The target is a bacterial sterol-binding protein: MDNFLTAEWVERYRLHWNEQSELLQGLKGFSALIEYGWEDGSKPSAFLLVEDGRAIAAGWGEAPGKPVFVMKASAENWRRLREGTLSGRAALLTKKLKFQGSMITAMKYMGPFEKSIALLSAV

The starting minibinder is: RTVEEEVAEYRRLHARFVREERAAARERWRRRGASAEEIAETERGFREGGREFRQEIREMRRAAQ

The two are predicted to dock like this:
């Protein structure tokens, strides 16, 4: 059974995020509420609050505020991202990961964002 | 920064990342093979992404007016 994007999952993801020096250093100065969701809206979204590169809170279901970045994908594309058969960069460029927010900001931080996508499989 | 400076940086980053991902896809296809349909699906994705990229540029300019 896969518990991806559940309340328990996003809290574990938050803890693992804070163990990744590449994320912490690469995202210094970056603060945003991030939503991870399902393209078809079939399940509630997970939320991560990042302040100065650190994941300081996790949420699920009801948004704790207005997300700055929203990422949504089909279950199949989330699986591909987690398995590494679809890179975060490729998913953004080909719209297999539906993205709302400043794309130029996402591209400037593409390295750390790709690390965060790779981290999805570690939880 | 002016909107045109932001647009120029965005165009440069987008062009670089598309070029790099096309190269990576071609290398994977060379190494493990790919069907014509897999190649076509990937190219359709880049075309759709390109259209949305251009739409985003127009919206950035509109928002700056």
């Amino acid at each position: 059974m896969d518990n991806f994007l559940t309340a328990e999952w996003v809290e574990r993801y938050r803890l693992h995020w804070n163990e990744q020096s590449e994320l912490l250093q690469g995202l210094k100065g970056f603060s945003a509420l991030i939503e991870y969701g399902w393209e078809d809206g079939s399940k509630p979204s997970a939320f991560l609050l990042v302040e100065d590169g650190r994941a300081i809170a996790a949420g699920w279901g009801e948004a704790p505020g207005k997300p700055v970045f929203v990422m949504k994908a089909s279950a199949e594309n989330w699986r591909r991202l987690r398995e590494g058969t679809l890179s975060g960069r490729a998913a953004l460029l080909t719209k297999k990961l539906k993205f709302q927010g400043s794309m130029i900001t996402a591209m400037k931080y593409m390295g750390p964002f790709e690390k965060s996508i790779a981290l999805l499989s570690a939880v | 920064r002016t909107v045109e400076e932001e647009v120029a940086e965005y165009r440069r980053l987008h062009a670089r990342f598309v070029r790099e991902e096309r190269a990576a896809a071609r290398e994977r296809w060379r190494r493990r093979g790919a069907s014509a349909e897999e190649i076509a699906e990937t190219e359709r994705g880049f075309r759709e992404g390109g259209r949305e990229f251009r739409q985003e540029i127009r919206e950035m300019r509109r928002a700056a007016q």

All structures and effects described here come from computation, and none is an experimental measurement.

The first step is E20Y, and this variant is predicted to bind the target less strongly than the baseline, which is the starting design. Glu20, on the binder's first helix, forms a salt bridge with target Arg89. Tyrosine has no negative charge to offer that arginine, which probably explains the loss. The variant cannot be placed reliably on the target, and the substitution is dropped.

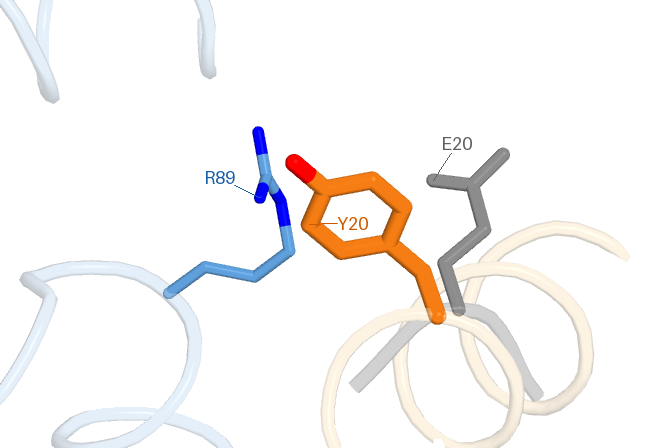
E20Y beside target Arg89, with the old side chain in gray, the new one in orange and the target residue in blue. Each close-up shows one of several predicted models, with close polar atoms joined by dashes; the discussion ignores those that don't recur across predictions.

Note re E6V: it greatly weakens predicted affinity. Binder Glu6 only grazes target Ile104, and the valine variant has no dependable binding geometry, so the contacts do not explain so large a drop. Valine's poor fit to helices may contribute. Glu6 stays.

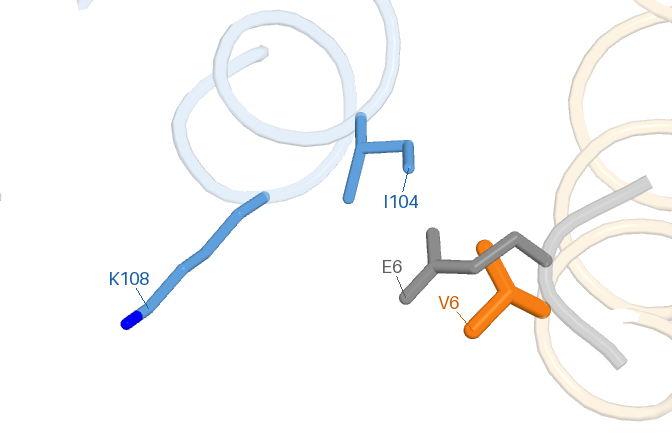
E6V with target Ile104 and Lys108.

If the binder is given H14I+G45T, it is expected to bind much worse. In the baseline, binder His14 rests against target Met107, while Gly45 on the second helix just brushes target Leu93 and Thr94. Both replacements branch close to the backbone and could be awkward to accommodate. However, the modelled complex is uncertain and this step cannot separate their effects. Neither is kept.

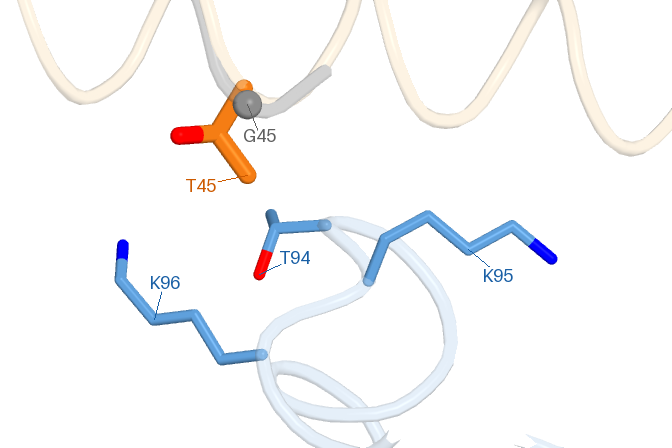
G45T with target Thr94, Lys95 and Lys96, the variant superimposed on the earlier design's pose.

It seems from the prediction that the Y10R variant binds far less strongly than the baseline. Binder Tyr10 lies against a hydrophobic patch made of target Met103, Ile104 and Met107. Arginine trades a flat aromatic ring for a flexible, charged chain, presumably a poor match for that surface. No clear bound arrangement emerges, and the tyrosine is retained.

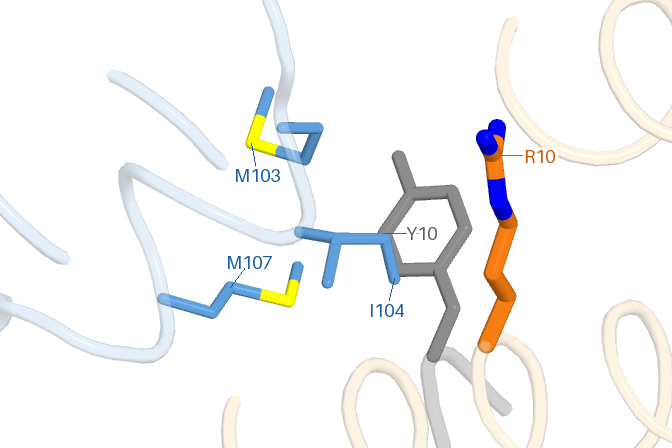
Y10R with target Met103, Ile104 and Met107.

The next step, F17I+E52K, weakens computed affinity. Binder Phe17 nestles among target Arg89, Leu93, Met107 and Met110, and binder Glu52 lies against target Lys95. Isoleucine may fill the ring's space poorly, and the new lysine may repel Lys95. With no trustworthy model of the variant complex, either or both could be responsible. The pair is discarded.

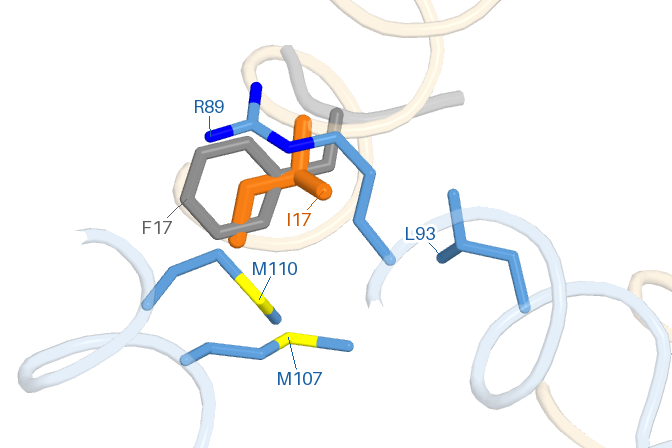
F17I with target Arg89, Leu93, Met107 and Met110.

Give the binder E21M+E48H, and the prediction is much worse binding. Binder Glu21 contacts target Ala90 and Leu93, whereas binder Glu48 only skims target Lys95. Where the new side chains would sit is unresolved. One possibility is that removing two acids makes the binder less complementary to a target surface bearing Arg89 and Lys95. Both glutamates stay.

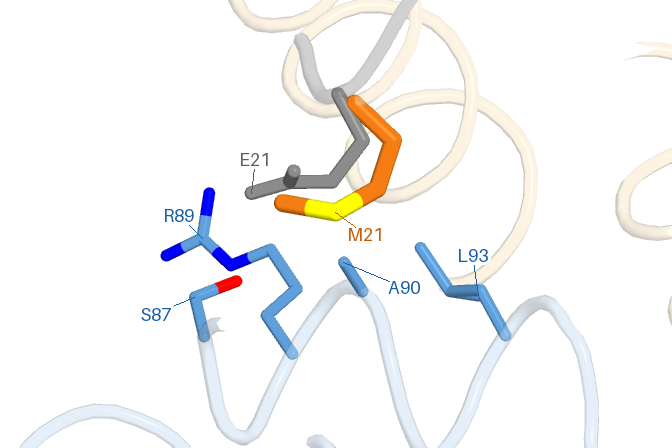
E21M with target Ser87, Arg89, Ala90 and Leu93, the variant superimposed on the earlier design's pose.

The T42H variant appears, in the model, to bind about as strongly as the baseline. Thr42 on the binder's second helix has a marginal contact with target Thr94, and the histidine finds no consistent partner. Elsewhere, binder Glu9 loses its packing with target Ile104, and binder Glu21 with target Leu93. The substitution is not adopted at this step.

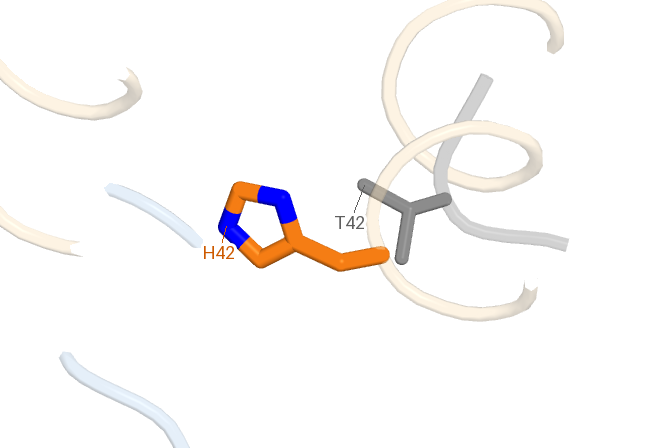
T42H, with no target residue close enough to be shown.

Note re I39V: it leaves predicted affinity essentially as is. Neither isoleucine nor valine at this second-helix position holds a contact with the target, so trimming a methyl group plausibly matters little. Binder Glu9 and Phe46 lose their packing with target Ile104 and Leu93, respectively, at no apparent cost. The baseline stands.

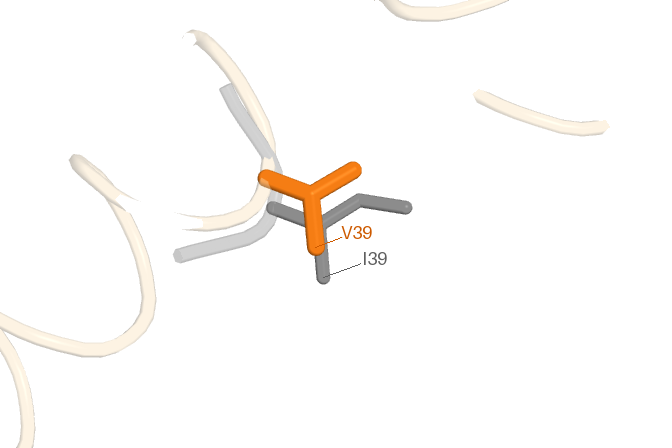
I39V, with no target residue near enough to draw.

If the binder is given Q55R, it is expected to bind much as before. Position 55 on the second helix has no lasting target contact as either glutamine or arginine, which may be why the added charge is tolerated. The same packing contacts of binder Glu9 and Phe46 disappear as in the previous step. Gln55 is retained.

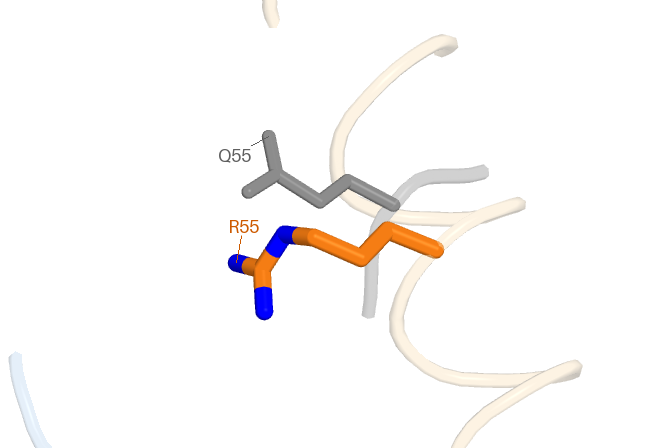
Q55R, shown without any nearby target residue.

The F17M+E21M variant is modelled as binding far less strongly than the baseline, and it has no well-defined position on the target. Methionine is hydrophobic, but it may not reproduce the broad, rigid face that binder Phe17 presents to target Leu93, Met107 and their neighbors. Binder Glu21, next to target Ala90 and Leu93, also loses its charge. Both pairs containing E21M have fared very poorly, which casts suspicion on it without isolating it. Neither substitution is carried forward.

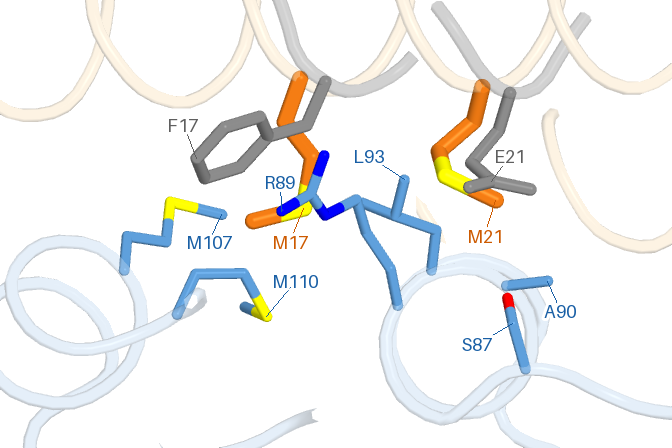
F17M+E21M with target Ser87, Arg89, Ala90, Leu93, Met107 and Met110.

As for S35T, it leaves computed affinity about where it is. This is a conservative change in a binder loop, where neither residue engages the target steadily. Packing between binder Glu9 and target Ile104 again disappears without consequence, suggesting that this particular contact is worth little. The baseline keeps Ser35.

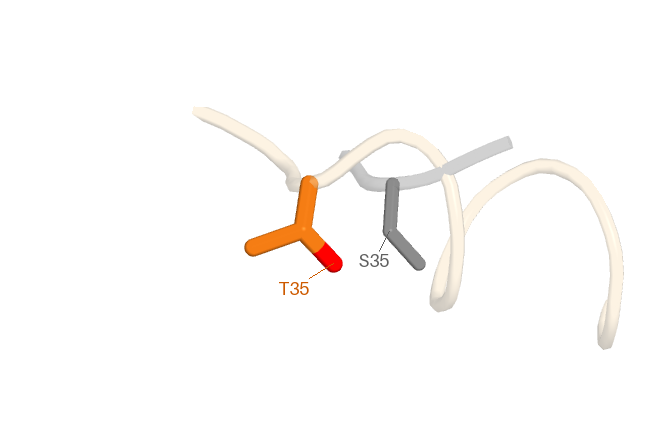
S35T, with no target residue within drawing range.

With R1M+T42H, the binder is predicted to bind about the same. Position 1, at the binder's tip, makes no persistent target contact before or after, and His42 just grazes target Thr94, as the threonine does. The interface gains nothing evident, and the pair is set aside.

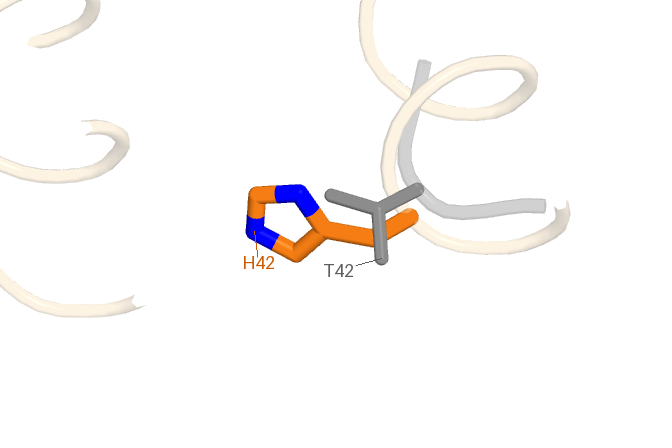
T42H from the R1M+T42H pair, with no target residue close enough to be shown.

The calculations suggest that the E9R+F46M variant binds less strongly than the baseline. Besides touching target Ile104, binder Glu9 forms a salt bridge with target Lys108, so arginine would bring like charges together. Binder Phe46 covers target Leu93 and Thr94, and methionine may do so less well. The variant's placement is too uncertain to confirm either explanation, and both original residues stay.

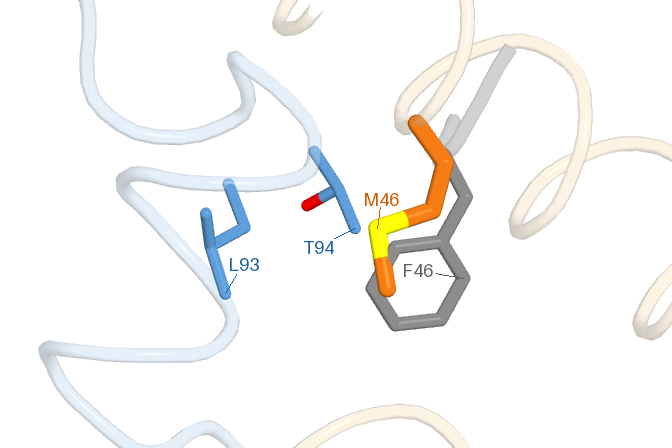
F46M with target Leu93 and Thr94.

Note re G45Y: it sharply weakens predicted affinity. Binder Gly45 lightly touches target Leu93 and Thr94 even without a side chain, and the tyrosine variant yields no convincing complex. There is probably too little room here for a larger residue, a reading that also fits the earlier pair containing G45T. The glycine is kept.

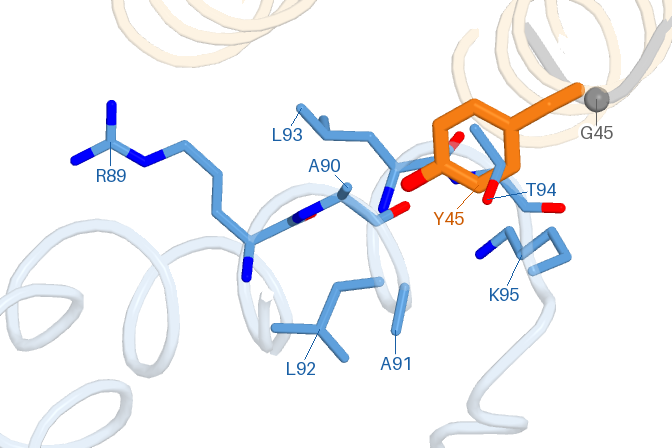
G45Y with target residues Arg89 through Lys95, the variant superimposed on the earlier design's pose.

If the binder is given R1M+I39V, its modelled binding hardly changes. Neither position has a regular target partner in either form, consistent with their earlier tolerance of these substitutions. Binder Glu6 now settles against target Ile104, but with no evident benefit, so the baseline is unchanged.

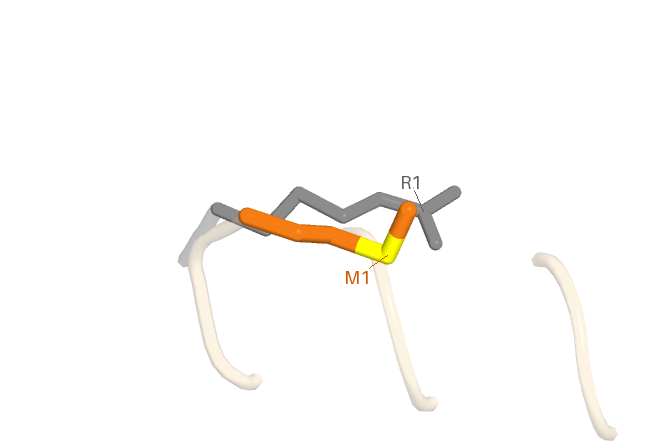
R1M, with the earlier binder superimposed on the variant's pose and no target residue near enough to draw.

It seems from the prediction that the E20R variant binds far less strongly than the baseline. The binder glutamate that pairs with target Arg89 becomes another arginine, and no reliable bound geometry remains. Neutral tyrosine hurts here and a positive residue hurts more, as one would expect if an attraction is first removed and then turned into repulsion. Glu20 stays.

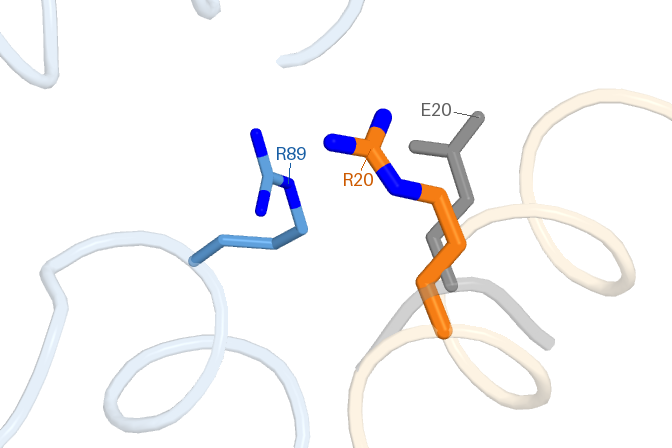
E20R beside target Arg89.

Note re G49L: it greatly improves predicted affinity. Gly49 on the binder's second helix makes only glancing contact with target Leu93 and Lys95, whereas leucine packs against target Leu93 and Met107. It likely fills a vacant hydrophobic space, sharing both partners with binder Phe17.

The surrounding interface adjusts too. Binder Leu13 gains packing with target Lys108, binder Arg16 hydrogen-bonds to the backbone of target Met107, and binder Glu41 reaches target Thr94. In exchange, binder Glu9 loses its salt bridge with target Lys108, and binder Tyr10 and Glu21 lose contact with target Met103 and Leu93, respectively. The G49L variant becomes the baseline.

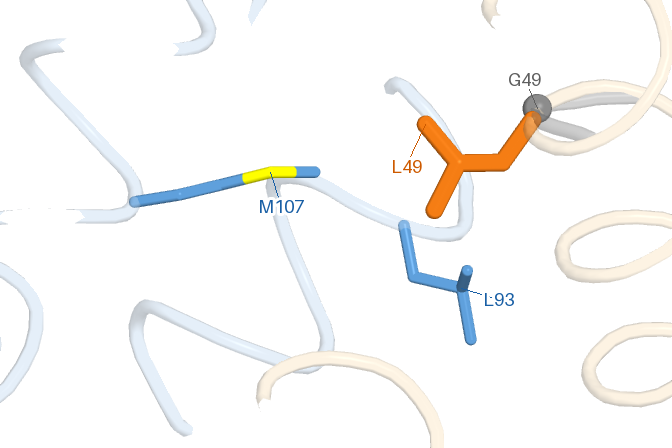
G49L with target Leu93 and Met107, the earlier binder superimposed on the variant's pose.

If this baseline is given T42H+E43R, it is expected to bind better. Binder Thr42 only brushes target Leu93 and Thr94, but His42 packs against Leu93. Binder position 43 has no steady partner as glutamate or arginine. Since T42H is neutral in the starting design, Leu49 may seat the helix so that the histidine becomes useful. An indirect effect of Arg43 is also possible, and neither is tested alone in this background. Both are carried forward.

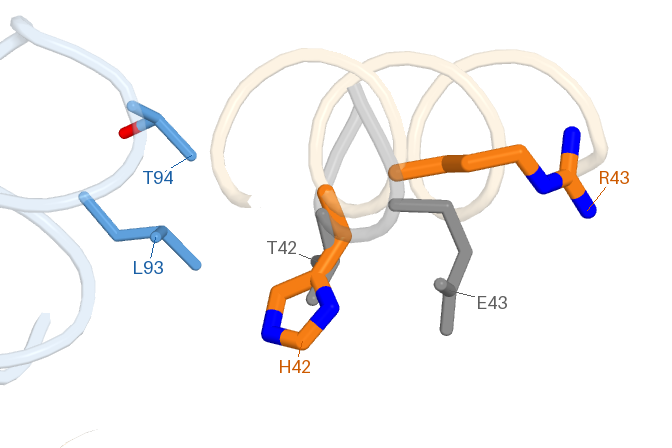
T42H+E43R with target Leu93 and Thr94.

The L13F+F46L variant is predicted to bind less strongly than the updated baseline. Binder Phe13 keeps the leucine's contacts with target Met107 and Lys108 and adds Ile104, while binder Leu46 still touches target Leu93. Binder Arg16 also gains a hydrogen bond to the backbone of target Lys108, and binder Glu21 regains target Leu93. These added contacts do not explain the decline. Losing the ring at position 46 would fit the earlier F46M result, but both come paired with another substitution. The pair is dropped.

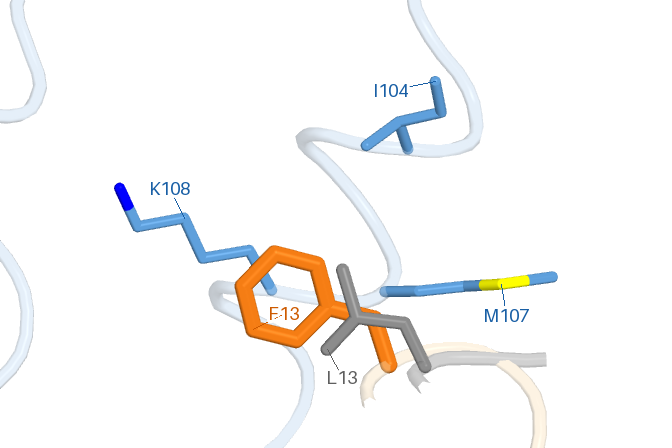
L13F with target Ile104, Met107 and Lys108.

The best design overall is G49L+T42H+E43R, which has a confidently modelled interface and is predicted to bind far better than the start: RTVEEEVAEYRRLHARFVREERAAARERWRRRGASAEEIAEHRRGFRELGREFRQEIREMRRAAQ

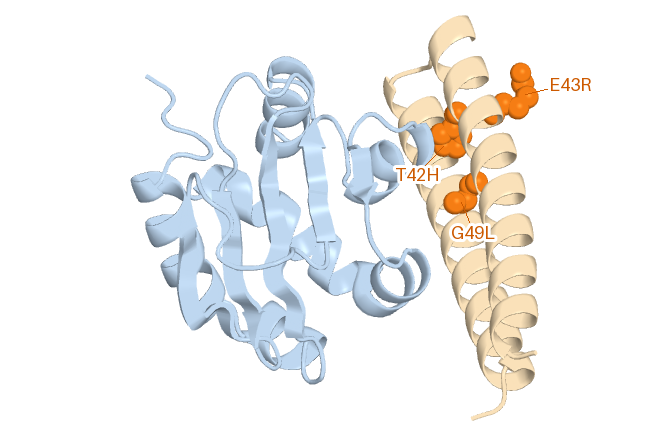
The whole final complex, with the target in pale blue, the binder in pale orange and the side chains of G49L+T42H+E43R as orange spheres.

For this target, the predictions favor hydrophobic coverage of its Leu93 and Met107 from both binder helices. The clearest gain comes from leucine at binder position 49, which joins Phe17 in contacting both residues. Binder Leu13 and His14 add to the cover on Met107, and binder His42 and Phe46 to that on Leu93, while binder Tyr10 and Met60 meet target Ile104. Aromatic residues look preferable at binder positions 10, 17 and 46, although the evidence for the latter two comes only from paired substitutions.

Around that patch, the predictions favor acids facing the target's basic residues: binder Glu20 and Glu21 with target Arg89, binder Glu41 with target Lys96, and binder Glu52 with target Lys95. Of these, only Glu20 is tested alone. Binder Arg16 adds a hydrogen bond to the target's backbone. The binder changes to avoid are removing or reversing the charge at position 20, arginine at 10, valine at 6 and bulk at Gly45, which seems to lack the room available one helical turn away at 49. The substitutions tried at positions 1, 35, 39 and 55, which hold no target contacts, make little predicted difference.